# Reading an antibody interface on a glycosyltransferase-like protein

The starting design is an antibody Fv whose heavy chain (HC) makes most of the contacts, with a little help from the light chain (LC). Its target is a glycosyltransferase 2-like domain-containing protein from Methyloceanibacter stevinii.

Target: MSTGDYVFYLDSDNRWHENFLHAMITYMNACNLSCAYSALDARDDSDERRFIRGREFDWLLCLEGNYIDLNAFGHRTDAVGAHDYFDEDLKRLVDWDFILSLTAKNRTAYAPFMGVIYYCGDGGERITLTQYQGAELENVQEIIRARHRRLNPTGRSEPSDGCNWQALLDDYLASCE

Starting design: VH: QVQLVQSGAELKKPGSSVKVSCKASGYDFTINRMNWVKQAPGQGLEWIGRINPQYDVTHYNQDFKDKATLTVDKSTNTAYMELSSLRSEDTAVYYCARSFLESLADWGQGTLVTVSS VL: DIQMTQSPSTLSASVGDRVTITCKASENIDDDLSWYQQKPGKAPKLLIYGASNLHTGVPSRFSGSGSGTDFTLTISSLQPDDFATYYCGQSKSNVRTFGQGTKVEVK

Folding the sequences together gives this model.
């Protein structure tokens, strides 16, 4: 998962599209990004698309609810500070907590390409929620929201304006000989 | 752009029930919690409750826990509020409102429910 | 439940006036306080979140301040569009509550 200067994550039952790492690293270098994430294609056991997850980075929106999947997320090795870690005491939603911590203080942008196929079905993290499991997950959400509101009370993250996947692609196309 | 479009006005008899819908667009419906707010004629705002569409968890104002039932249909991005055992004091405009960082950032246009003998 | 008390209930003002509305919570709510504006026949609009942060598109003549139990909404120079009813609302508790409202009307 590590490439020396970059760290990427993949669960055993999901997969990256063929050029995911190259595209992400190229994007992060070109835009001087410390963190980036791609779109995710969530599919069922019949390989039918259930939903797409991906939108422009907005730390406050992400604090409301996670839309960045760790399988689609990458960061520079030096983006991790002393207080950025996977807090296993949470038991659930640990990835979201880590992503919020890291992206609050690092230049982060969305790469609008389909980087990940996530299967919701037969061997993955399929969860049939009971009433009790839903309430427990919401309690962890509230803990995470309260934590990060206190750690980043302004809700500001490092600006990434001028860093745009579409603009890079458009410049490339405009320069074709 | 976030939009919340509510169902039309309702005229109901005492003792009946009503189900008000709130169709959401312009955001991922599962991320934000949906709130419902009552405003009786000439009165202020009264929070009824909220539902977390991701986990199907509800929180109610104690005054409404035997009156209102909040549900969602994730396949249609629609939140519902059902009011039971309607009485004249239930006559009000009812709003749905999307949470953003614990604030009510986006509001539906409101649904007038009139309960009259 | 956390009670929210606004004052004044009604305020008469002229265009150009500095308007101040206060909101008091029955217990500490940190900065978990929002301000809303409502015009007759319309849904409320969010003005201020987290006690002092302007919501997107809200004119800079609006400002919020306070923490703990005492909060203030200020309109630095009242405009014709600002005649409306204003509500504070707390989000510290899972059970949200609003102040009773402050109507700002033409003097």
């Amino acid at each position: 998962m590590s490439t020396g200067d970059y760290v990427f994550y993949l669960d055993s039952d999901n997969r990256w599209h063929e050029n995911f790492l190259h595209a992400m690293i190229t994007y992060m270098n070109a835009c001087n990004l410390s963190c980036a994430y791609s779109a995710l294609d969530a599919r069922d056991d019949s390989d039918e698309r259930r939903f797409i997850r991906g939108r422009e980075f907005d730390w406050l929106l992400c604090l409301e609810g996670n839309y960045i999947d760790l399988n689609a997320f990458g960061h520079r090795t030096d983006a991790v500070g002393a207080h950025d870690y996977f807090d296993e005491d949470l038991k659930r939603l640990v990835d979201w907590d880590f992503i919020l911590s890291l992206t609050a203080k690092n230049r982060t942008a969305y790469a609008p390409f389909m980087g990940v196929i996530y299967y919701c079905g037969d061997g993955g993290e399929r969860i049939t929620l009971t009433q009790y499991q839903g309430a427990e997950l919401e309690n962890v959400q509230e803990i995470i929201r309260a934590r990060h509101r206190r750690l980043n009370p302004t809700g500001r993250s490092e600006p990434s304006d001028g860093c745009n996947w579409q603009a890079l692609l458009d410049d490339y196309l405009a320069s074709c000989e | 752009q976030v939009q919340l479009v509510q169902s039309g006005a309702e005229l109901k008899k005492p003792g009946s029930s009503v189900k008000v819908s709130c169709k959401a667009s312009g955001y991922d419906f599962t991320i934000n919690r949906m709130n419902w707010v009552k405003q009786a004629p000439g009165q202020g705002l009264e929070w009824i409750g909220r539902i977390n569409p991701q986990y199907d968890v509800t929180h109610y104002n104690q005054d409404f826990k035997d009156k209102a039932t909040l549900t969602v249909d994730k396949s249609t991005n629609t939140a519902y509020m059902e009011l039971s055992s309607l009485r004249s004091e239930d006559t009000a405009v009812y709003y749905c409102a999307r949470s953003f960082l614990e604030s009510l950032a986006d509001w539906g246009q409101g649904t007038l429910v009139t309960v009259s003998s | 439940d956390i009670q929210m008390t606004q004052s004044p209930s009604t305020l008469s003002a002229s265009v150009g006036d500095r308007v101040t509305i206060t909101c008091k919570a029955s217990e500490n709510i940190d900065d978990d306080l929002s301000w809303y504006q409502q015009k007759p026949g319309k849904a409320p609009k969010l003005l201020i979140y987290g006690a002092s942060n302007l919501h997107t598109g809200v004119p800079s003549r609006f400002s919020g301040s306070g923490s703990g139990t005492d909060f203030t909404l200020t309109i630095s120079s009242l405009q014709p569009d600002d005649f409306a009813t204003y509500y504070c609302g707390q989000s510290k508790s899972n059970v949200r509550t609003f102040g009773q409202g402050t109507k700002v009307e033409v003097k």

Binder residues are marked HC or LC and numbered sequentially along each chain; unmarked residues are the target's. HC CDR-H1 lies against Glu64, Gly65 and Tyr67, CDR-H2 follows the helix from Gly134 to Glu142, and CDR-H3 covers Leu60, Leu61 and Leu63.

All structures and binding outcomes here are computed, not measured. Each round makes replacements in the incumbent, the best design so far.

## Round 1: HC I31L and HC Y55F

HC Ile31 touches Glu64, Gly65 and Tyr67, while HC Tyr55 rests against Gly134, Leu137, Glu138 and Gln141. Where does this variant stand relative to the starting design?

Prediction: Ahead, so it becomes the incumbent. HC Leu31 trades Glu64 for Arg53, and HC Phe55 adds Leu129. Better nonpolar contact may outweigh the loss of the salt bridge from HC Arg50 to Glu142, though neither replacement is tested alone.

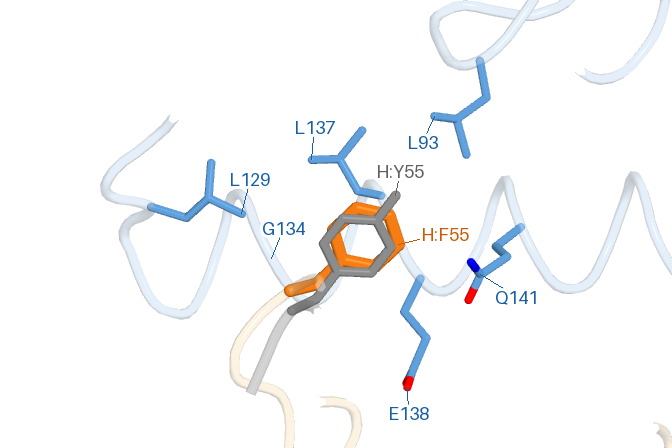
HC Y55F near Leu129, Leu137, Glu138 and Gln141, with the old side chain gray, the new one orange and target residues blue. These views use one predicted model apiece and draw its polar contacts as dashes; some don't hold up in repeat predictions, and the text doesn't count them.

## Round 2: HC Q54V and LC D31E

HC Gln54 hydrogen-bonds to Gln141, and LC Asp31 in CDR-L1 grazes Arg149. Do these replacements improve binding?

Prediction: No, they make it far worse, leaving no reliable placement. Valine's side chain cannot hydrogen-bond, which may be the problem, but the LC change could contribute.

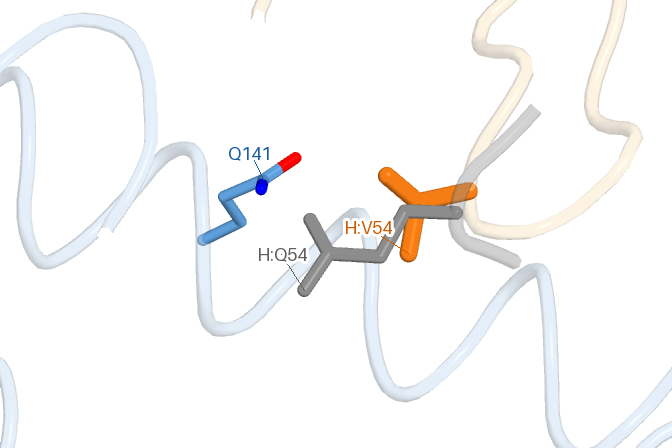
HC Q54V beside Gln141.

## Round 3: HC R33Y and HC F55H

HC Arg33 forms salt bridges with Glu64 and Glu142, close to the like-charged Arg145. HC Phe55 covers Leu129 and the helix around Leu137. Does this pair affect binding?

Prediction: It seems to: binding weakens greatly, and the arrangement becomes uncertain. Removing a charge partner for the glutamates and putting a more polar ring beside leucines are both plausible causes.

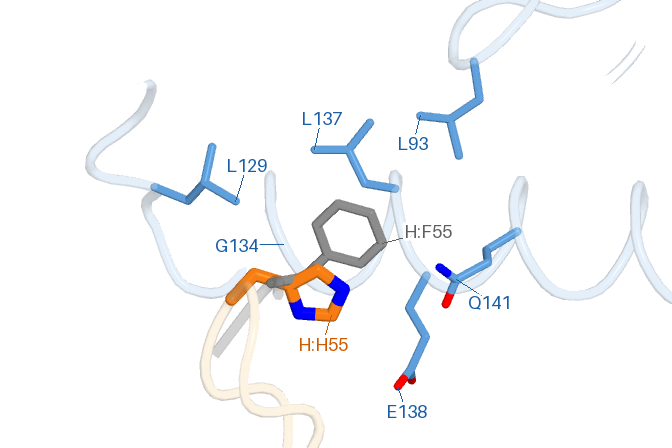
HC F55H overlaid on the incumbent's pose, near Leu129, Leu137 and Gln141.

## Round 4: HC L31Y and HC F100A

HC Leu31 contacts Arg53, Gly65 and Tyr67, and HC Phe100 lies against Leu60 and Leu61. How does this variant compare with the incumbent?

Prediction: Far behind, without a trustworthy pose. Alanine probably leaves the two leucines uncovered, while tyrosine may crowd the target loop.

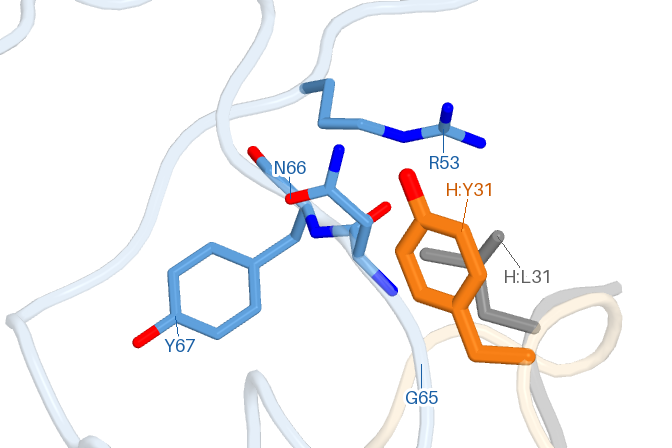
HC L31Y superimposed on the incumbent's pose, beside Arg53, Gly65 and Tyr67.

## Round 5: HC H59N and HC F100W

HC His59 hydrogen-bonds to Glu138, and HC Phe100 meets Leu60 and Leu61. Does binding improve?

Prediction: No, it becomes much worse, and the Fv cannot be placed with confidence. Asparagine may fall short of Glu138, or tryptophan may be too bulky for the leucine patch.

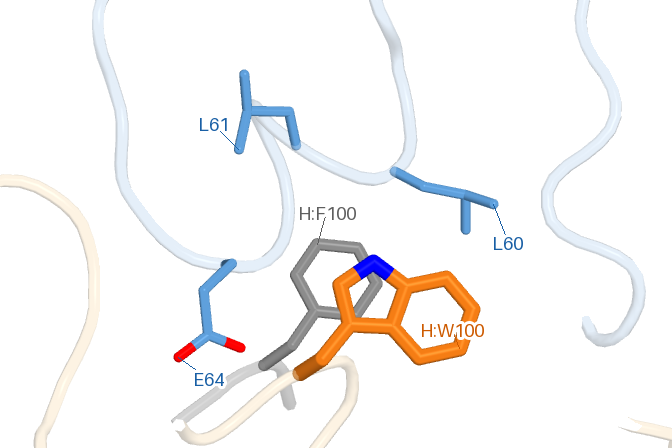
HC F100W near Leu60, Leu61 and Glu64.

## Round 6: HC L101M and LC R96L

HC Leu101 touches Leu63 and Glu64, with a backbone hydrogen bond to the latter. LC Arg96 in CDR-L3 has no consistent target contact. Is binding affected?

Prediction: Apparently so: it improves, and both replacements are kept. HC Met101 contacts Leu60, Leu63, Arg149 and Pro153, perhaps because its flexible chain can span both helices. HC Arg33 loses its Glu142 bridge but gains a backbone hydrogen bond to Glu64. LC Leu96 stays off the target, though it could help indirectly.

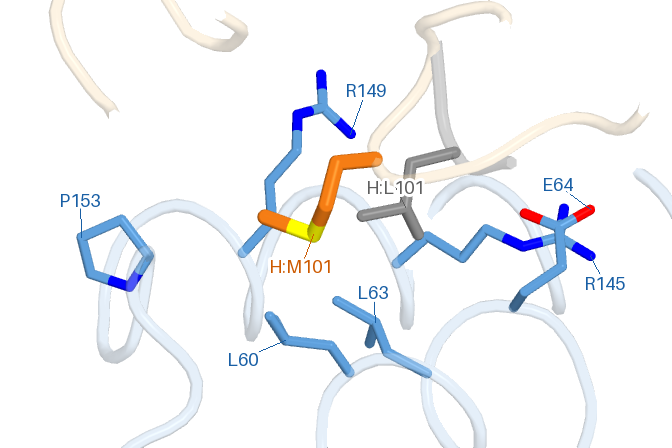
HC L101M among Leu60, Leu63, Arg149 and Pro153.

## Round 7: HC N32F and LC S93D

HC Asn32 touches Glu64, while LC Ser93 makes no lasting target contact. Where does this variant stand?

Prediction: Ahead, making it the new incumbent. HC Phe32 spreads over Leu61, Glu64 and Gly65, and LC Asp93 remains out of contact. Elsewhere, HC Asp28 settles against Arg53 and HC Phe55 reaches Leu93, while LC Asp30 loses a bridge to Arg150. The ring's broader coverage is a likely contributor, although its effect is not isolated.

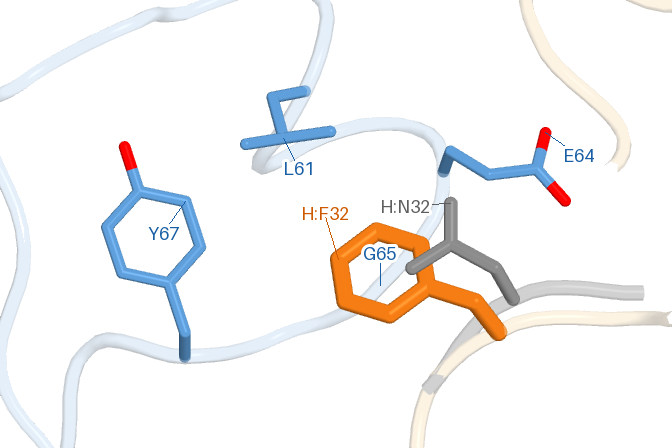
HC N32F beside Leu61, Glu64 and Gly65.

## Round 8: HC F32L and HC F55Y

HC Phe32 covers Leu61, Glu64 and Gly65. HC Phe55 touches Leu93, Leu129 and the helix around Leu137. Do these replacements strengthen binding?

Prediction: No, they weaken it. HC Leu32 holds no steady contact, and HC Tyr55 keeps the helix but loses Leu93 and Leu129. HC Tyr27 picks up Arg55 and Leu61, but this apparently does not make up for the lost coverage.

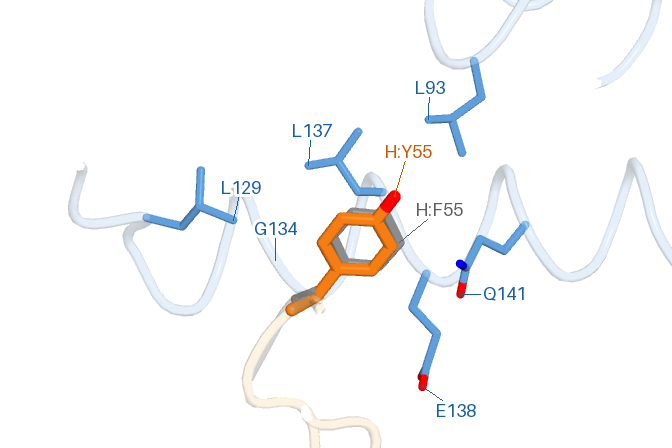
HC F55Y near Leu93, Leu129 and Leu137.

## Round 9: HC H59F and HC S99G

HC His59 hydrogen-bonds to Glu138, and HC Ser99 only brushes Glu64. Does changing them affect binding?

Prediction: It seems to: binding weakens sharply. HC Phe59 touches Glu138 without a hydrogen bond, HC Gly99 still skims Glu64, and LC Asn94 loses its hydrogen bond to Glu142. A nonpolar ring probably suits the carboxylate poorly, and glycine may loosen CDR-H3.

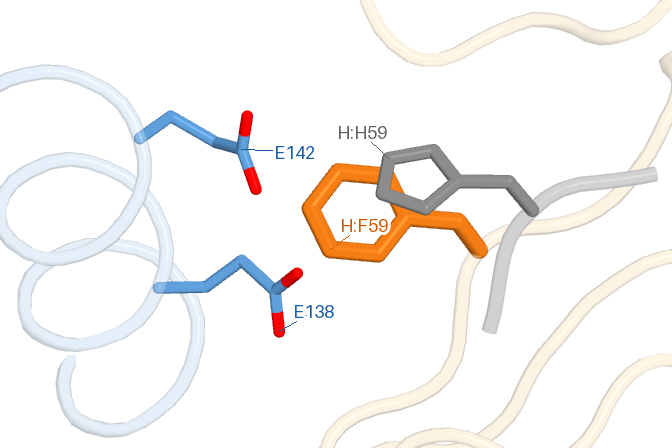
HC H59F beside Glu138 and Glu142.

## Round 10: HC D28E and HC F55Y

HC Asp28 lies against Arg53 and forms a salt bridge with it. HC Phe55 spans Leu93, Leu129 and the neighbouring helix. Is this variant ahead of, behind or level with the incumbent?

Prediction: About level, so the incumbent stays. HC Glu28 preserves the bridge, and HC Tyr55 loses only Leu93. Tyrosine thus seems tolerable here, which points toward HC F32L as the costlier replacement in round 8.

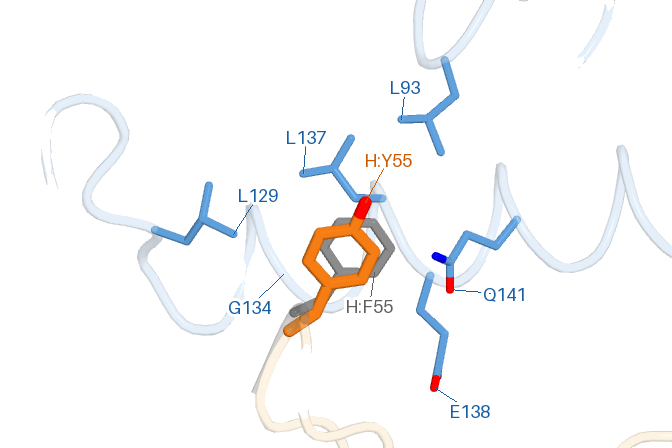
HC F55Y with Leu129, Leu137, Glu138 and Gln141.

## Round 11: HC L31E and HC F100R

HC Leu31 sits against Arg53, Gly65 and Tyr67, and HC Phe100 now touches Leu60. Does introducing these charges improve binding?

Prediction: No, it makes binding far worse, and no dependable pose emerges. Glutamate could in principle pair with Arg53, but both replacements put charges where nonpolar side chains were, probably at a cost in shedding water.

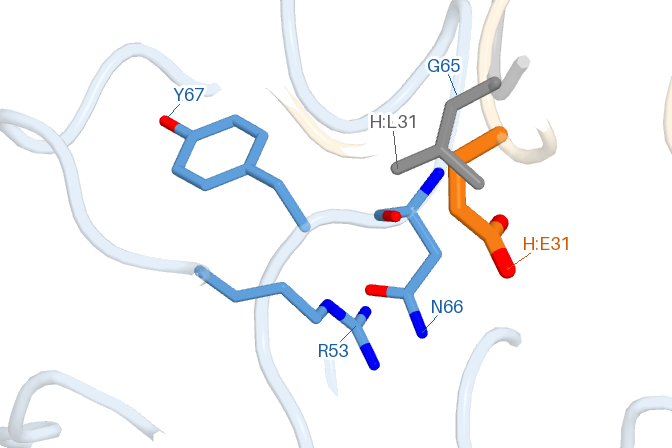
HC L31E near Arg53, Gly65 and Tyr67.

## Round 12: HC R33Y and HC S99R

HC Arg33 bridges to Glu64 and lies against Arg145, while HC Ser99 just reaches Glu64. Does this pair alter binding?

Prediction: It appears to: binding falls steeply. Yet HC Tyr33 hydrogen-bonds to Glu138 and Glu142, and HC Arg99 bridges to Glu64 and Glu142, near Arg145. These gains do not explain the result. CDR-H1 loses contacts with Arg53 and Arg55, suggesting that the added bulk shifts the fit.

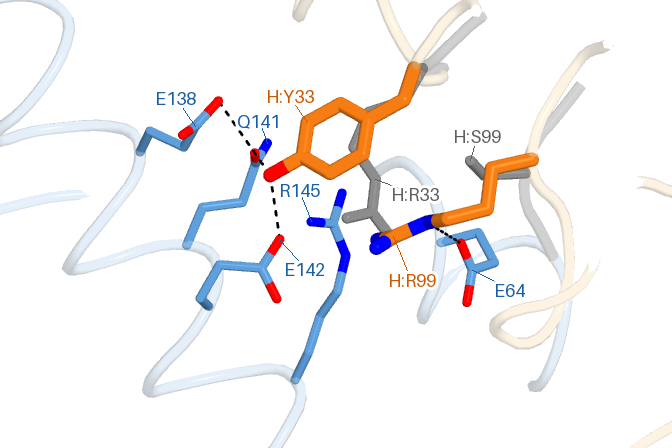
HC R33Y and HC S99R among Glu64, Glu138, Glu142 and Arg145.

## Round 13: HC G26V and HC Y27D

The backbone of HC Gly26 hydrogen-bonds to Arg55, which HC Tyr27 touches lightly. Where does this variant fall relative to the incumbent?

Prediction: Behind. Neither new residue keeps a target contact, despite aspartate's suitable charge, and neighbouring contacts with Arg53 and Gly65 disappear. Losing the glycine's flexibility or the tyrosine's bulk may reshape CDR-H1.

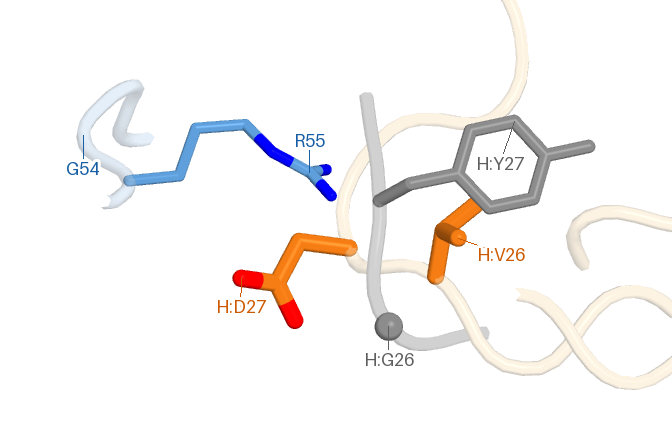
HC G26V and HC Y27D near Gly54 and Arg55.

## Round 14: HC L31Y and HC E102Q

HC Leu31 contacts Arg53, Gly65 and Tyr67. HC Glu102 bridges to Arg149 but sits near the like-charged Glu64. Does this variant bind better?

Prediction: No, it binds worse. HC Tyr31 hydrogen-bonds to Arg53 and trades Tyr67 for Asn66, while HC Gln102 only grazes Glu64, Glu142 and Arg149. Losing the salt bridge may cost more than relieving the repulsion gains. Because HC Tyr31 fits into a pose here, HC F100A becomes the stronger suspect in round 4.

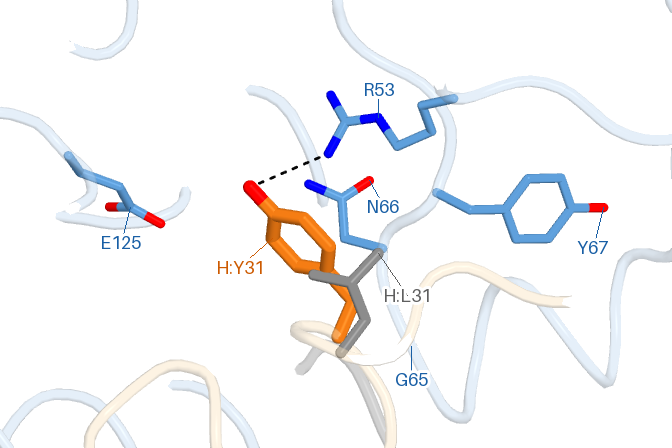
HC L31Y beside Arg53, Gly65, Asn66 and Tyr67.

## What this target wants

The best design comes from round 7 and carries HC I31L, N32F, Y55F and L101M with LC S93D and R96L. Its interface is confidently modelled, and its predicted binding is far better than the start's.

Final design: VH: QVQLVQSGAELKKPGSSVKVSCKASGYDFTLFRMNWVKQAPGQGLEWIGRINPQFDVTHYNQDFKDKATLTVDKSTNTAYMELSSLRSEDTAVYYCARSFMESLADWGQGTLVTVSS VL: DIQMTQSPSTLSASVGDRVTITCKASENIDDDLSWYQQKPGKAPKLLIYGASNLHTGVPSRFSGSGSGTDFTLTISSLQPDDFATYYCGQSKDNVLTFGQGTKVEVK

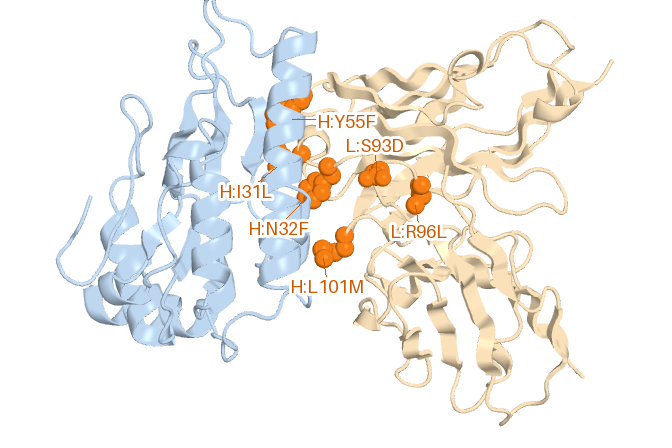
The whole final complex, with the target pale blue, the binder pale orange and side chains that differ from the start as orange spheres.

The predictions favor broad nonpolar coverage: HC Leu31 and HC Phe32 along the stretch from Leu61 to Tyr67, HC Phe100 and HC Met101 around Leu60 and Leu63, and phenylalanine or tyrosine at HC position 55 beside Leu129 and Leu137.

They also favor keeping the polar partners: an acid at HC position 28 for Arg53, HC Arg33 for Glu64, HC Gln54 for Gln141, HC His59 for Glu138 and HC Glu102 for Arg149.

They disfavor charging the nonpolar positions, shrinking HC Phe32, resizing HC Phe100, and disturbing HC Gly26, HC Tyr27 or HC Ser99. Since every round pairs two replacements, each preference for a single position remains an inference.